Researcher: The target is delta-type pancreatic ribonuclease from Rattus tiomanicus: RKPSVQDFKRQHMDPGSPPNSRPTICNQMMKRRGITKDSCKPVNTFLHESGQRVQAICSQRQMTCKTSSRKNCHKSSSTLHITDCNLKGSSKYPNCDYTTTNRQKHIIIACEGNPLVPVHYDASV

The starting antibody Fv is: VH: QITLKESGPTLVKPTQTLTLTCSFSGFSLSSPDVGVGWIRQPPGKALEWLALIGWYDDNSHTTSLKTRLTISKDTSKNQVVLTMTNMDPVDTATYYCARLYEGDFSYLPVIDIWGQGTTVTVSS VL: ELVLTQPPSVSAAPGQKVTISCSGSSSFFGFLTVSWYQQLPGTAPKLLIYDNNKRPSGIPDRFSGSKSGTSATLGITGLQTGDEADYYCGTLLTYSLEVVFGGGTELTVL

The predicted pose of the binder on its target:
Amino acid sequence: RKPSVQDFKRQHMDPGSPPNSRPTICNQMMKRRGITKDSCKPVNTFLHESGQRVQAICSQRQMTCKTSSRKNCHKSSSTLHITDCNLKGSSKYPNCDYTTTNRQKHIIIACEGNPLVPVHYDASV
Amino acid sequence: QITLKESGPTLVKPTQTLTLTCSFSGFSLSSPDVGVGWIRQPPGKALEWLALIGWYDDNSHTTSLKTRLTISKDTSKNQVVLTMTNMDPVDTATYYCARLYEGDFSYLPVIDIWGQGTTVTVSS
Amino acid sequence: ELVLTQPPSVSAAPGQKVTISCSGSSSFFGFLTVSWYQQLPGTAPKLLIYDNNKRPSGIPDRFSGSKSGTSATLGITGLQTGDEADYYCGTLLTYSLEVVFGGGTELTVL
Repeated sequence: RKPSVQDFKRQHMDPGSPPNSRPTICNQMMKRRGITKDSCKPVNTFLHESGQRVQAICSQRQMTCKTSSRKNCHKSSSTLHITDCNLKGSSKYPNCDYTTTNRQKHIIIACEGNPLVPVHYDASV
Repeated sequence: QITLKESGPTLVKPTQTLTLTCSFSGFSLSSPDVGVGWIRQPPGKALEWLALIGWYDDNSHTTSLKTRLTISKDTSKNQVVLTMTNMDPVDTATYYCARLYEGDFSYLPVIDIWGQGTTVTVSS
Repeated sequence: ELVLTQPPSVSAAPGQKVTISCSGSSSFFGFLTVSWYQQLPGTAPKLLIYDNNKRPSGIPDRFSGSKSGTSATLGITGLQTGDEADYYCGTLLTYSLEVVFGGGTELTVL
């Protein structure tokens, strides 16, 4: 229930994929990471960057999150390679079918703890 | 203290099925950021990856051996079992089990603790 | 599909510095992190470096790692005869959950 670094890693970290991933990568990854175990999550983003680079975002200046009133968000100083997975409108659990869109964008993440670690993916801009 | 130990036959005949057990202590596969993998090393040759289980409740097998390998776990016993069918003399190697761990700051699991290995000879 | 290439052997005298390279066959390797393993004669491998440049507890700082583009490097300074071993680079492909190892490098301390 509480956001954790382990949940962030499972749902969002994919440093082992190239930026030009195969078109079906979202269906494979959403299933492999257990994100579609109980339902079809509508939107999920994978980050194709090292853990070191993503964790460094937590050292950027604190800001208010885009999707909540929380103030523990941080924006990346550079663009990152990401894959956006969007559920197709005709999909029904357990047959979750996603579009795969590769992008380069700044991301906004929430960080917690000591040391600060990513716990929630907020947005891309 | 984290330890892993491989057990199983040291000699098998060609075409037989090899079953190896990895018994470990100091961690549990109930944690999603931990896995157990198998690696082999033929005499005088490089390390070769075989299979992984446990990391985020998933498993995998190296593509070249996928049809011959089965990997399973018993979380309550802290054991992982590797089965390899249709053994051949080229499969003679030292077989290691190892822990894969994804610490809070790595974001990518790495093989951090290795078992001592067990040597398996396949001869007719 | 990804192949990691290491020199078969390197050598240097005690007290000197040596580097061991690990080159990926694909630009894809540039997005992966590298680990390094030491295998002393007759023993199991041991983790030396993870996440390109980080040392586990107990590994002295004379072992270092770096990665730039499709090439990774293990550096060893202050060479000791006890450093004679085989050294392997490796990386995990998270989309297939497979580890790819380099072919290994035999270090001789002369």

Modeller: Every structure and binding outcome here is computed, and none is measured.

Researcher: Numbering each chain sequentially, what affinity change is expected for heavy D58W?

Modeller: A decrease. In CDR-H2, heavy Asp58 forms a salt bridge with target Arg32. Tryptophan removes that charge, a plausible cause, though the candidate has no reliable pose to inspect. The starting design remains our reference.

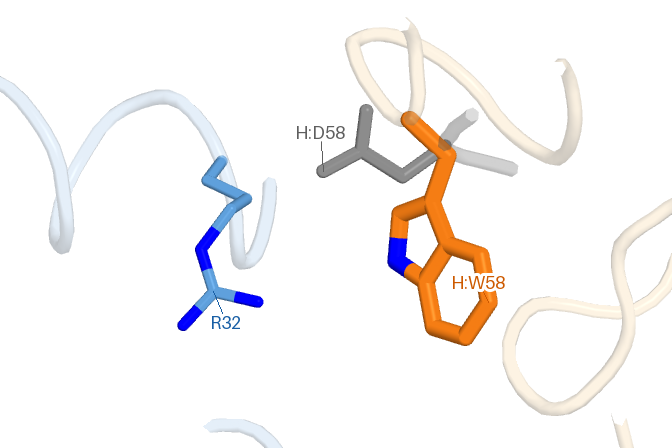
Heavy D58W beside target Arg32, with the old side chain gray, the new one orange and the target blue. Only one of the repeated predictions is pictured each time, with dashes for its possible hydrogen bonds; the text counts only contacts that most of the models share.

Researcher: Is heavy D58Y with light F28M and N53Q favourable for binding?

Modeller: Probably unfavourable, by prediction, so the reference stands. Heavy Asp58 again gives up its charge. Light Phe28 in CDR-L1 lies against target Gly16, Ser17 and Pro18, while light Asn53 in CDR-L2 has no lasting contact. The new pose is uncertain, and no single swap can be blamed.

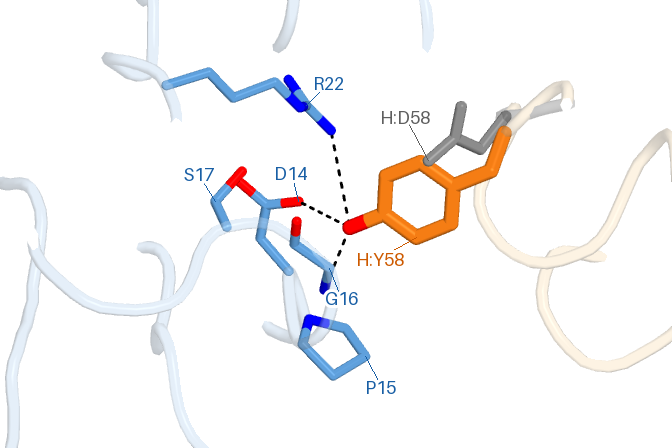
Heavy D58Y, with the old binder overlaid on the new pose, and target Asp14 to Ser17 and Arg22.

Researcher: Does light F31R push affinity up or down?

Modeller: Up, in the prediction, making this the reference. In CDR-L1, phenylalanine touches target Pro19; arginine keeps that contact and reaches target His81. Light Thr94 also gains a backbone hydrogen bond with target Gly16. A long, polar side chain seems to suit this patch.

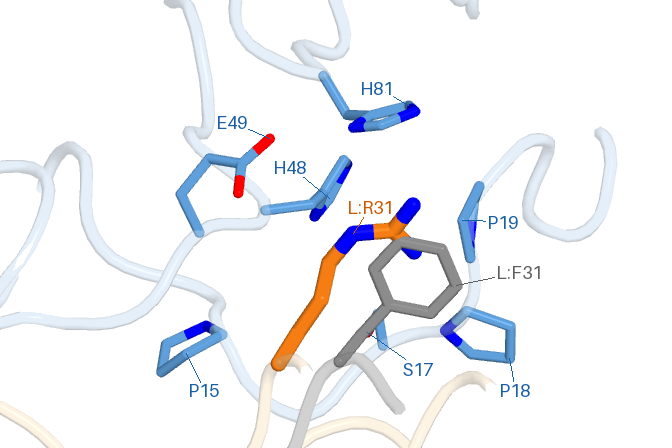
Light F31R among target Pro15, Pro19, His48, Glu49 and His81.

Researcher: Does heavy F105H gain or lose affinity against the reference?

Modeller: It loses predicted affinity and is dropped. This CDR-H3 phenylalanine rests on target Pro115 and Val117, whereas histidine keeps only Pro115. The smaller, more polar ring presumably fits that hydrophobic surface less well.

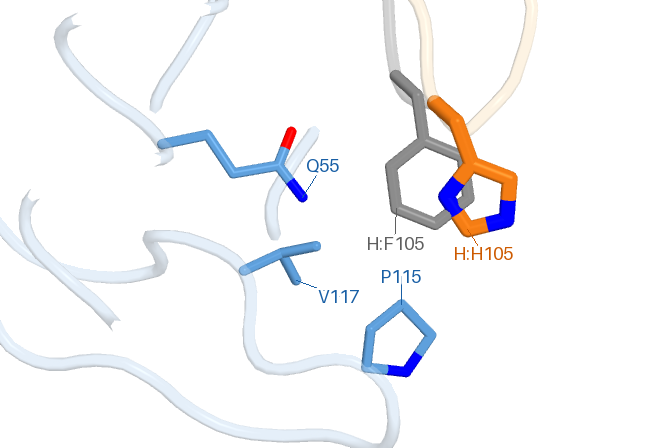
Heavy F105H with target Gln55, Pro115 and Val117.

Researcher: What change in affinity is expected from light K54Q?

Modeller: None to speak of, so lysine stays. It has no steady partner from its place in CDR-L2, and glutamine only grazes target Gln52. A salt bridge appears between light Arg31 and target Glu49, without evident benefit.

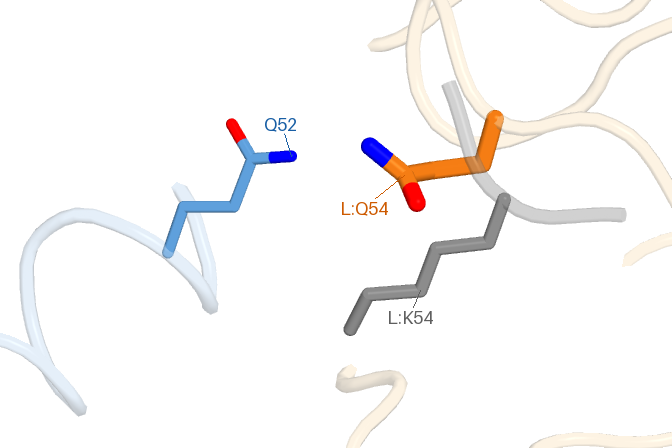
Light K54Q near target Gln52.

Researcher: Is heavy Y56K a favourable swap?

Modeller: It is predicted to be neutral and isn't kept. Tyrosine and lysine at this CDR-H2 position both lie against target Arg10, suggesting that the ring is dispensable.

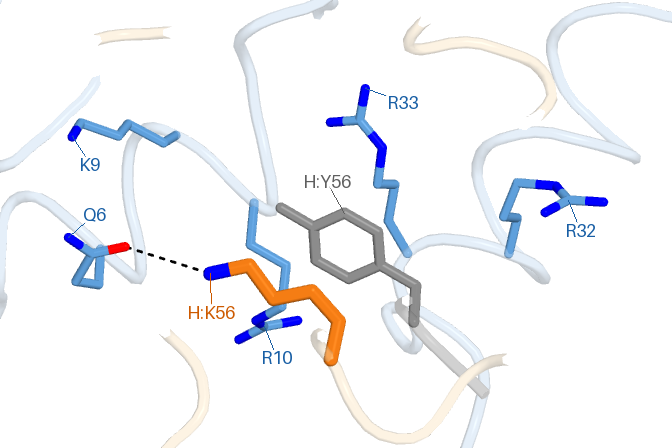
Heavy Y56K with target Gln6, Lys9, Arg10, Arg32 and Arg33.

Researcher: Which way does heavy Y56Q with light L32M move affinity?

Modeller: Neither way, the predictions suggest. The glutamine trades contact with target Arg10 for a hydrogen bond to Gln6, while the CDR-L1 methionine touches target Gly16 as leucine does. Gains and losses elsewhere may cancel, and the reference is unchanged.

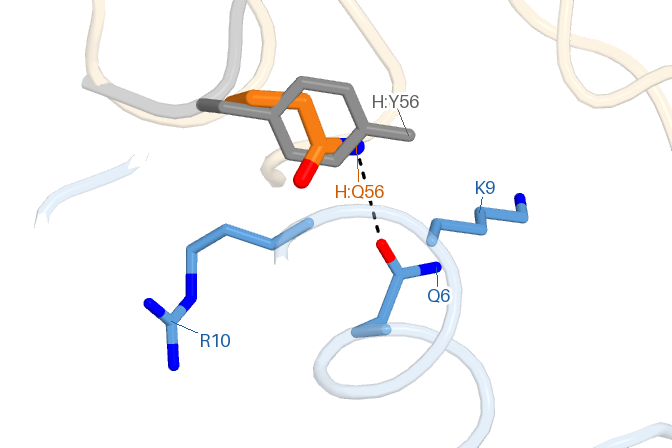
Heavy Y56Q, with the old binder overlaid on the new pose, and target Gln6, Lys9 and Arg10.

Researcher: Does the heavy Y107W candidate gain or lose affinity?

Modeller: It gains a great deal of predicted affinity and becomes the reference. The CDR-H3 tyrosine sits against target Lys9, Met13 and Gly51. Tryptophan keeps these and adds Gln55 and Pro118, so its broader ring probably fills the site better. Light Arg31 also gains hydrogen bonds to the target backbone at Pro15 and Ser17, while leaving Pro19 and His81.

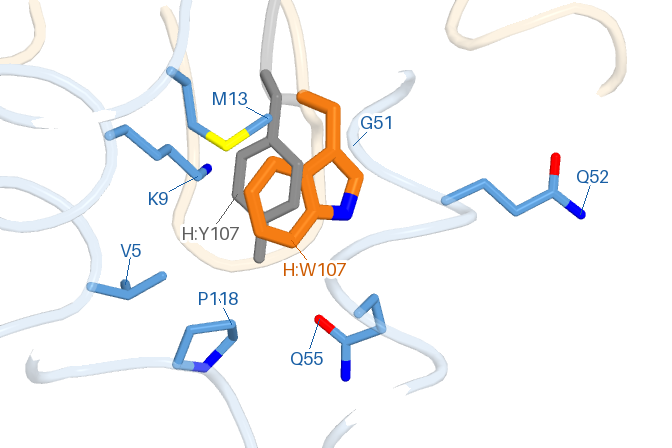
Heavy Y107W among target Lys9, Met13, Gly51, Gln55 and Pro118.

Researcher: What is the expected effect of light R31L on affinity?

Modeller: A large decrease, so arginine stays. It hydrogen-bonds to the target backbone at Pro15, Ser17 and His48, and lies against Glu49 and Ser50. Leucine merely brushes this patch, and its side chain cannot donate hydrogen bonds, which likely explains the loss.

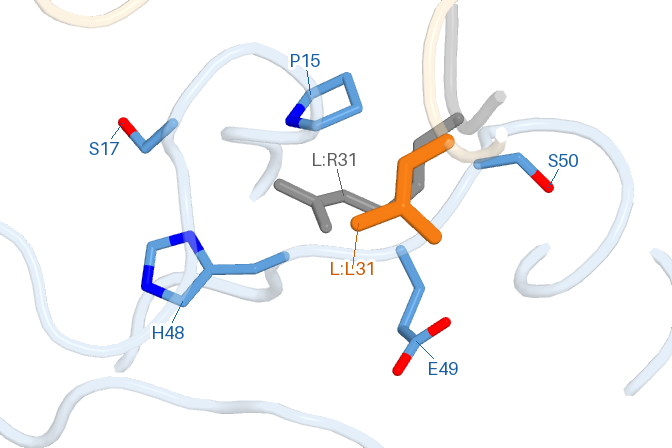
Light R31L with target Pro15, Ser17, His48, Glu49 and Ser50.

Researcher: Would heavy F105I be favourable?

Modeller: Probably unfavourable, as modelled, and it is set aside. Phenylalanine touches target Pro115 and Val117, but isoleucine finds no stable contact. Taken with the histidine result, this suggests a need for both ring shape and hydrophobicity.

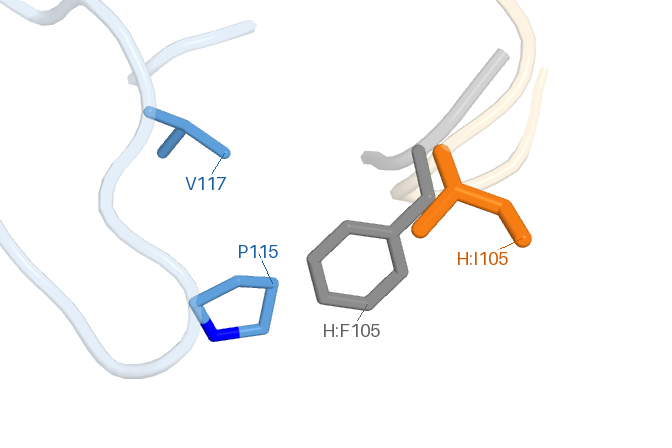
Heavy F105I beside target Pro115 and Val117.

Researcher: Does heavy W107I send affinity up or down?

Modeller: Down, by prediction, so the reference keeps tryptophan. Isoleucine holds none of its contacts with target Lys9, Met13, Gly51, Gln55 and Pro118, perhaps because it is too short. Heavy Phe105 picks up target Val5, Phe8 and Lys9, apparently without making up the difference.

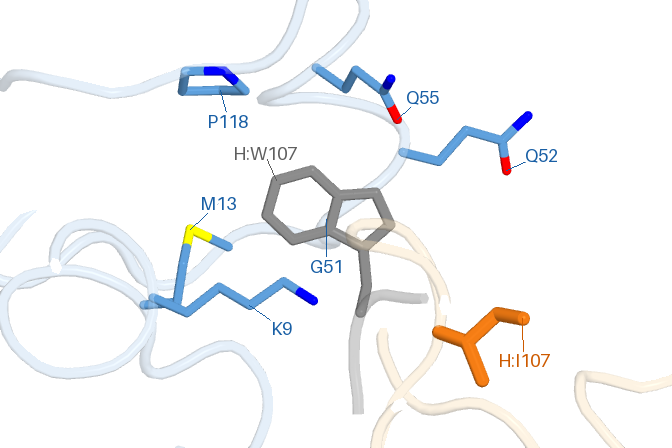
Heavy W107I with target Lys9, Met13, Gly51, Gln55 and Pro118.

Researcher: Is affinity gained or lost with heavy S106W plus light S96E?

Modeller: A slight gain is predicted, and both swaps enter the reference. In CDR-H3, tryptophan keeps serine's backbone hydrogen bond to target Lys9. In CDR-L3, serine hardly reaches target Arg32, whereas glutamate forms a salt bridge with target Arg22. That charge pairing could explain the gain, but neither swap is isolated.

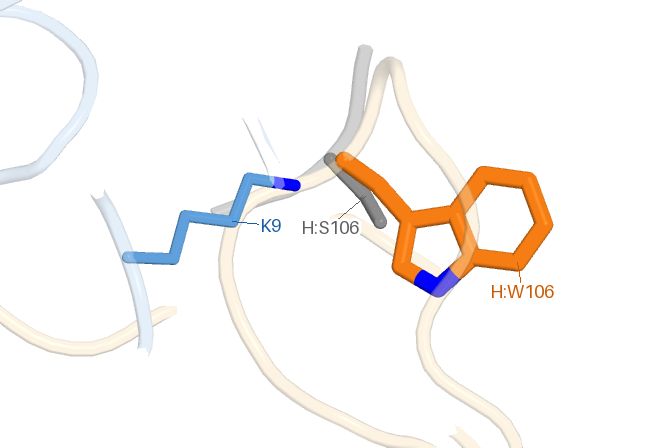
Heavy S106W beside target Lys9.

Researcher: What affinity change should we expect from heavy D57I with light T94G?

Modeller: A large predicted decrease, so neither is kept. Heavy Asp57 in CDR-H2 forms a salt bridge with target Lys37; isoleucine just skims target Arg32. Light Thr94 in CDR-L3 hydrogen-bonds to target Asp14, Gly16 and Arg33, which glycine scarcely touches. Either loss of polar contacts could be responsible.

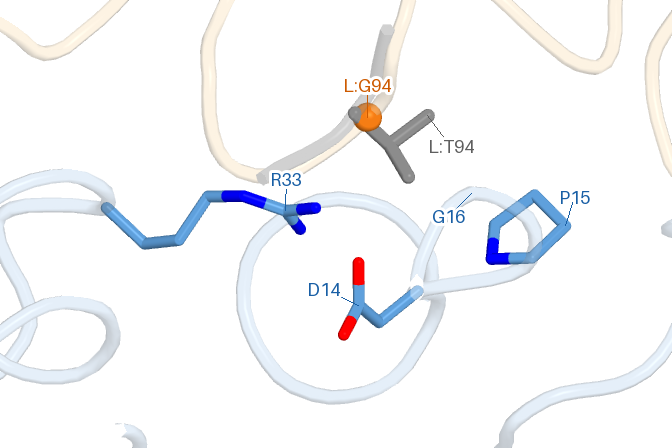
Light T94G with target Asp14, Pro15, Gly16 and Arg33.

Researcher: Is heavy Y56Q favourable on its own?

Modeller: Neither favourable nor harmful, as computed, and the reference stands. Glutamine lies against target Arg10 and Arg33 just as tyrosine does, again pointing to a tolerant position.

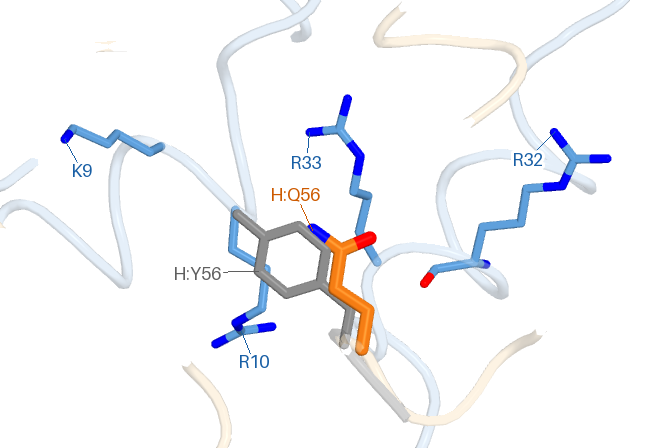
Heavy Y56Q with target Lys9, Arg10, Arg32 and Arg33.

Researcher: Does light L32W raise or lower affinity?

Modeller: It lowers predicted affinity sharply and is discarded. Leucine rests on target Pro15, while tryptophan has no lasting contact. The pose shifts, and heavy Glu102 loses target Gln6 and Lys9. Since methionine appears tolerated here, the bulky ring may simply not fit.

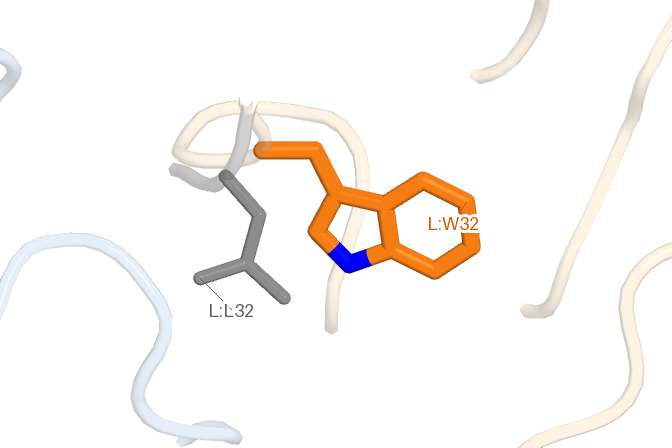
Light L32W, with the old binder overlaid on the new pose and no target residue close enough to draw.

Researcher: Does heavy E102Q with light R31Y and Y95F gain or lose affinity?

Modeller: It loses modelled affinity, leaving the reference in place. Heavy Gln102 in CDR-H3 keeps the backbone bond to target Gln6 but loses Lys9. Light Tyr31 still touches target Pro15 and Glu49 but lacks arginine's bonds to the target backbone. Light Phe95 in CDR-L3 loses contact with target Arg22 and the hydrogen bond to Gln28. Lost polar contacts may be the cause, though the swaps cannot be separated.

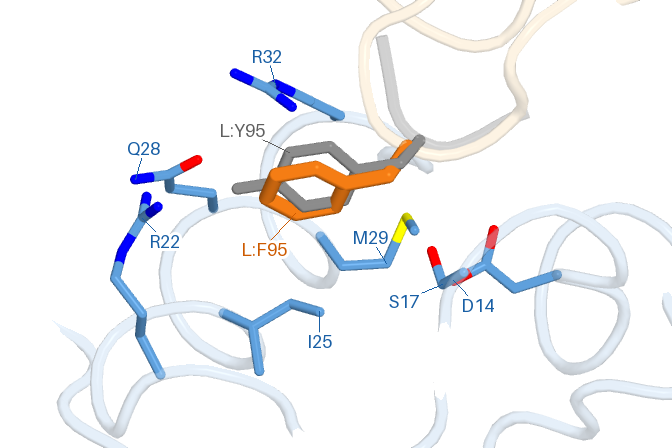
Light Y95F among target Arg22, Ile25, Gln28, Met29 and Arg32.

Researcher: What is the expected affinity change for heavy W106S and W107Y with light F28S?

Modeller: An increase, and this candidate becomes the reference. Heavy Ser106 only brushes target Gly51, Gln52 and Gln55. Its predecessor's backbone bond to target Lys9 now comes from heavy Tyr107, which gives up tryptophan's broad packing. Light Ser28 loses target Ser17 and Pro18 but adds a hydrogen bond to the backbone of Gly16. That bond may help, but these contacts don't fully explain the gain, and no swap earns sole credit.

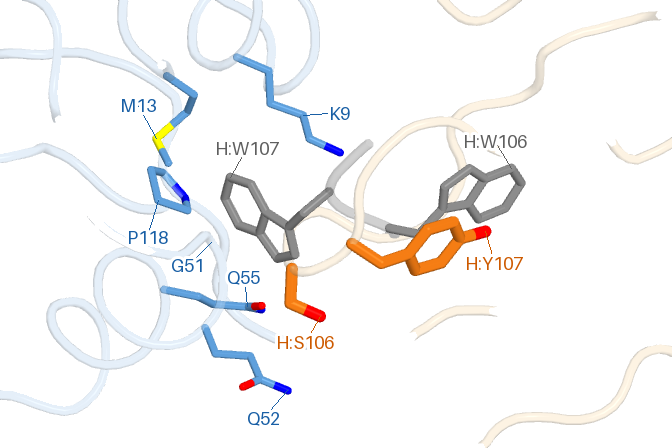
Heavy W107Y and W106S with target Lys9, Met13, Gly51, Gln52, Gln55 and Pro118.

Researcher: Which design is best overall?

Modeller: That candidate, which is predicted to bind far better than the start: VH: QITLKESGPTLVKPTQTLTLTCSFSGFSLSSPDVGVGWIRQPPGKALEWLALIGWYDDNSHTTSLKTRLTISKDTSKNQVVLTMTNMDPVDTATYYCARLYEGDFSYLPVIDIWGQGTTVTVSS VL: ELVLTQPPSVSAAPGQKVTISCSGSSSSFGRLTVSWYQQLPGTAPKLLIYDNNKRPSGIPDRFSGSKSGTSATLGITGLQTGDEADYYCGTLLTYELEVVFGGGTELTVL

It carries light F28S, F31R and S96E, with the heavy chain back at its starting sequence. In its confidently modelled interface, heavy Phe105 covers the site that heavy Trp107 occupies in earlier candidates.

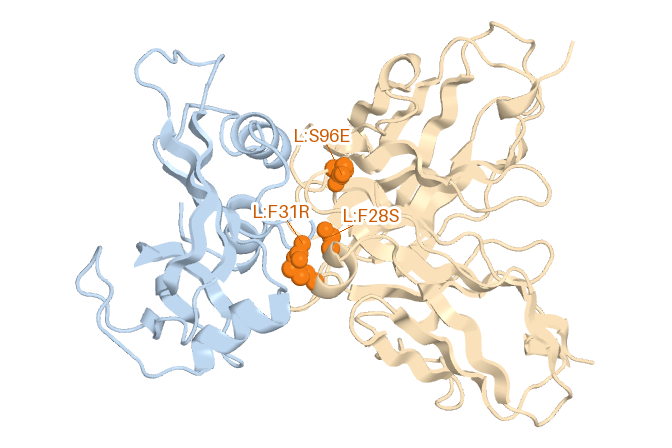
The whole final complex, with the target pale blue, the binder pale orange and side chains that differ from the start as orange spheres.

Researcher: What does this target want from a binder?

Modeller: The predictions favour a large, hydrophobic aromatic ring from CDR-H3 against target Lys9, Met13, Gly51, Gln55 and Pro118, supplied by heavy Trp107 or Phe105, with nearby backbone bonds to target Lys9.

Along the target's Asp14 to Ser17 loop, they favour hydrogen bond donors. Light Arg31 has the clearest support; light Thr94 and Ser28 are supported only by combined swaps. Light Leu32 adds modest bulk there, and light Tyr95 covers target Ile25, Gln28 and Met29.

Acidic side chains appear to suit the target's basic residues, with light Glu96 facing Arg22, heavy Asp57 facing Lys37 and heavy Glu102 facing Lys9. Heavy position 56 and light position 54 tolerate the swaps tried. The predictions disfavour aromatics replacing heavy Asp58, histidine or probably isoleucine at heavy 105, isoleucine at heavy 107, a hydrophobic residue at light 31, and tryptophan at light 32.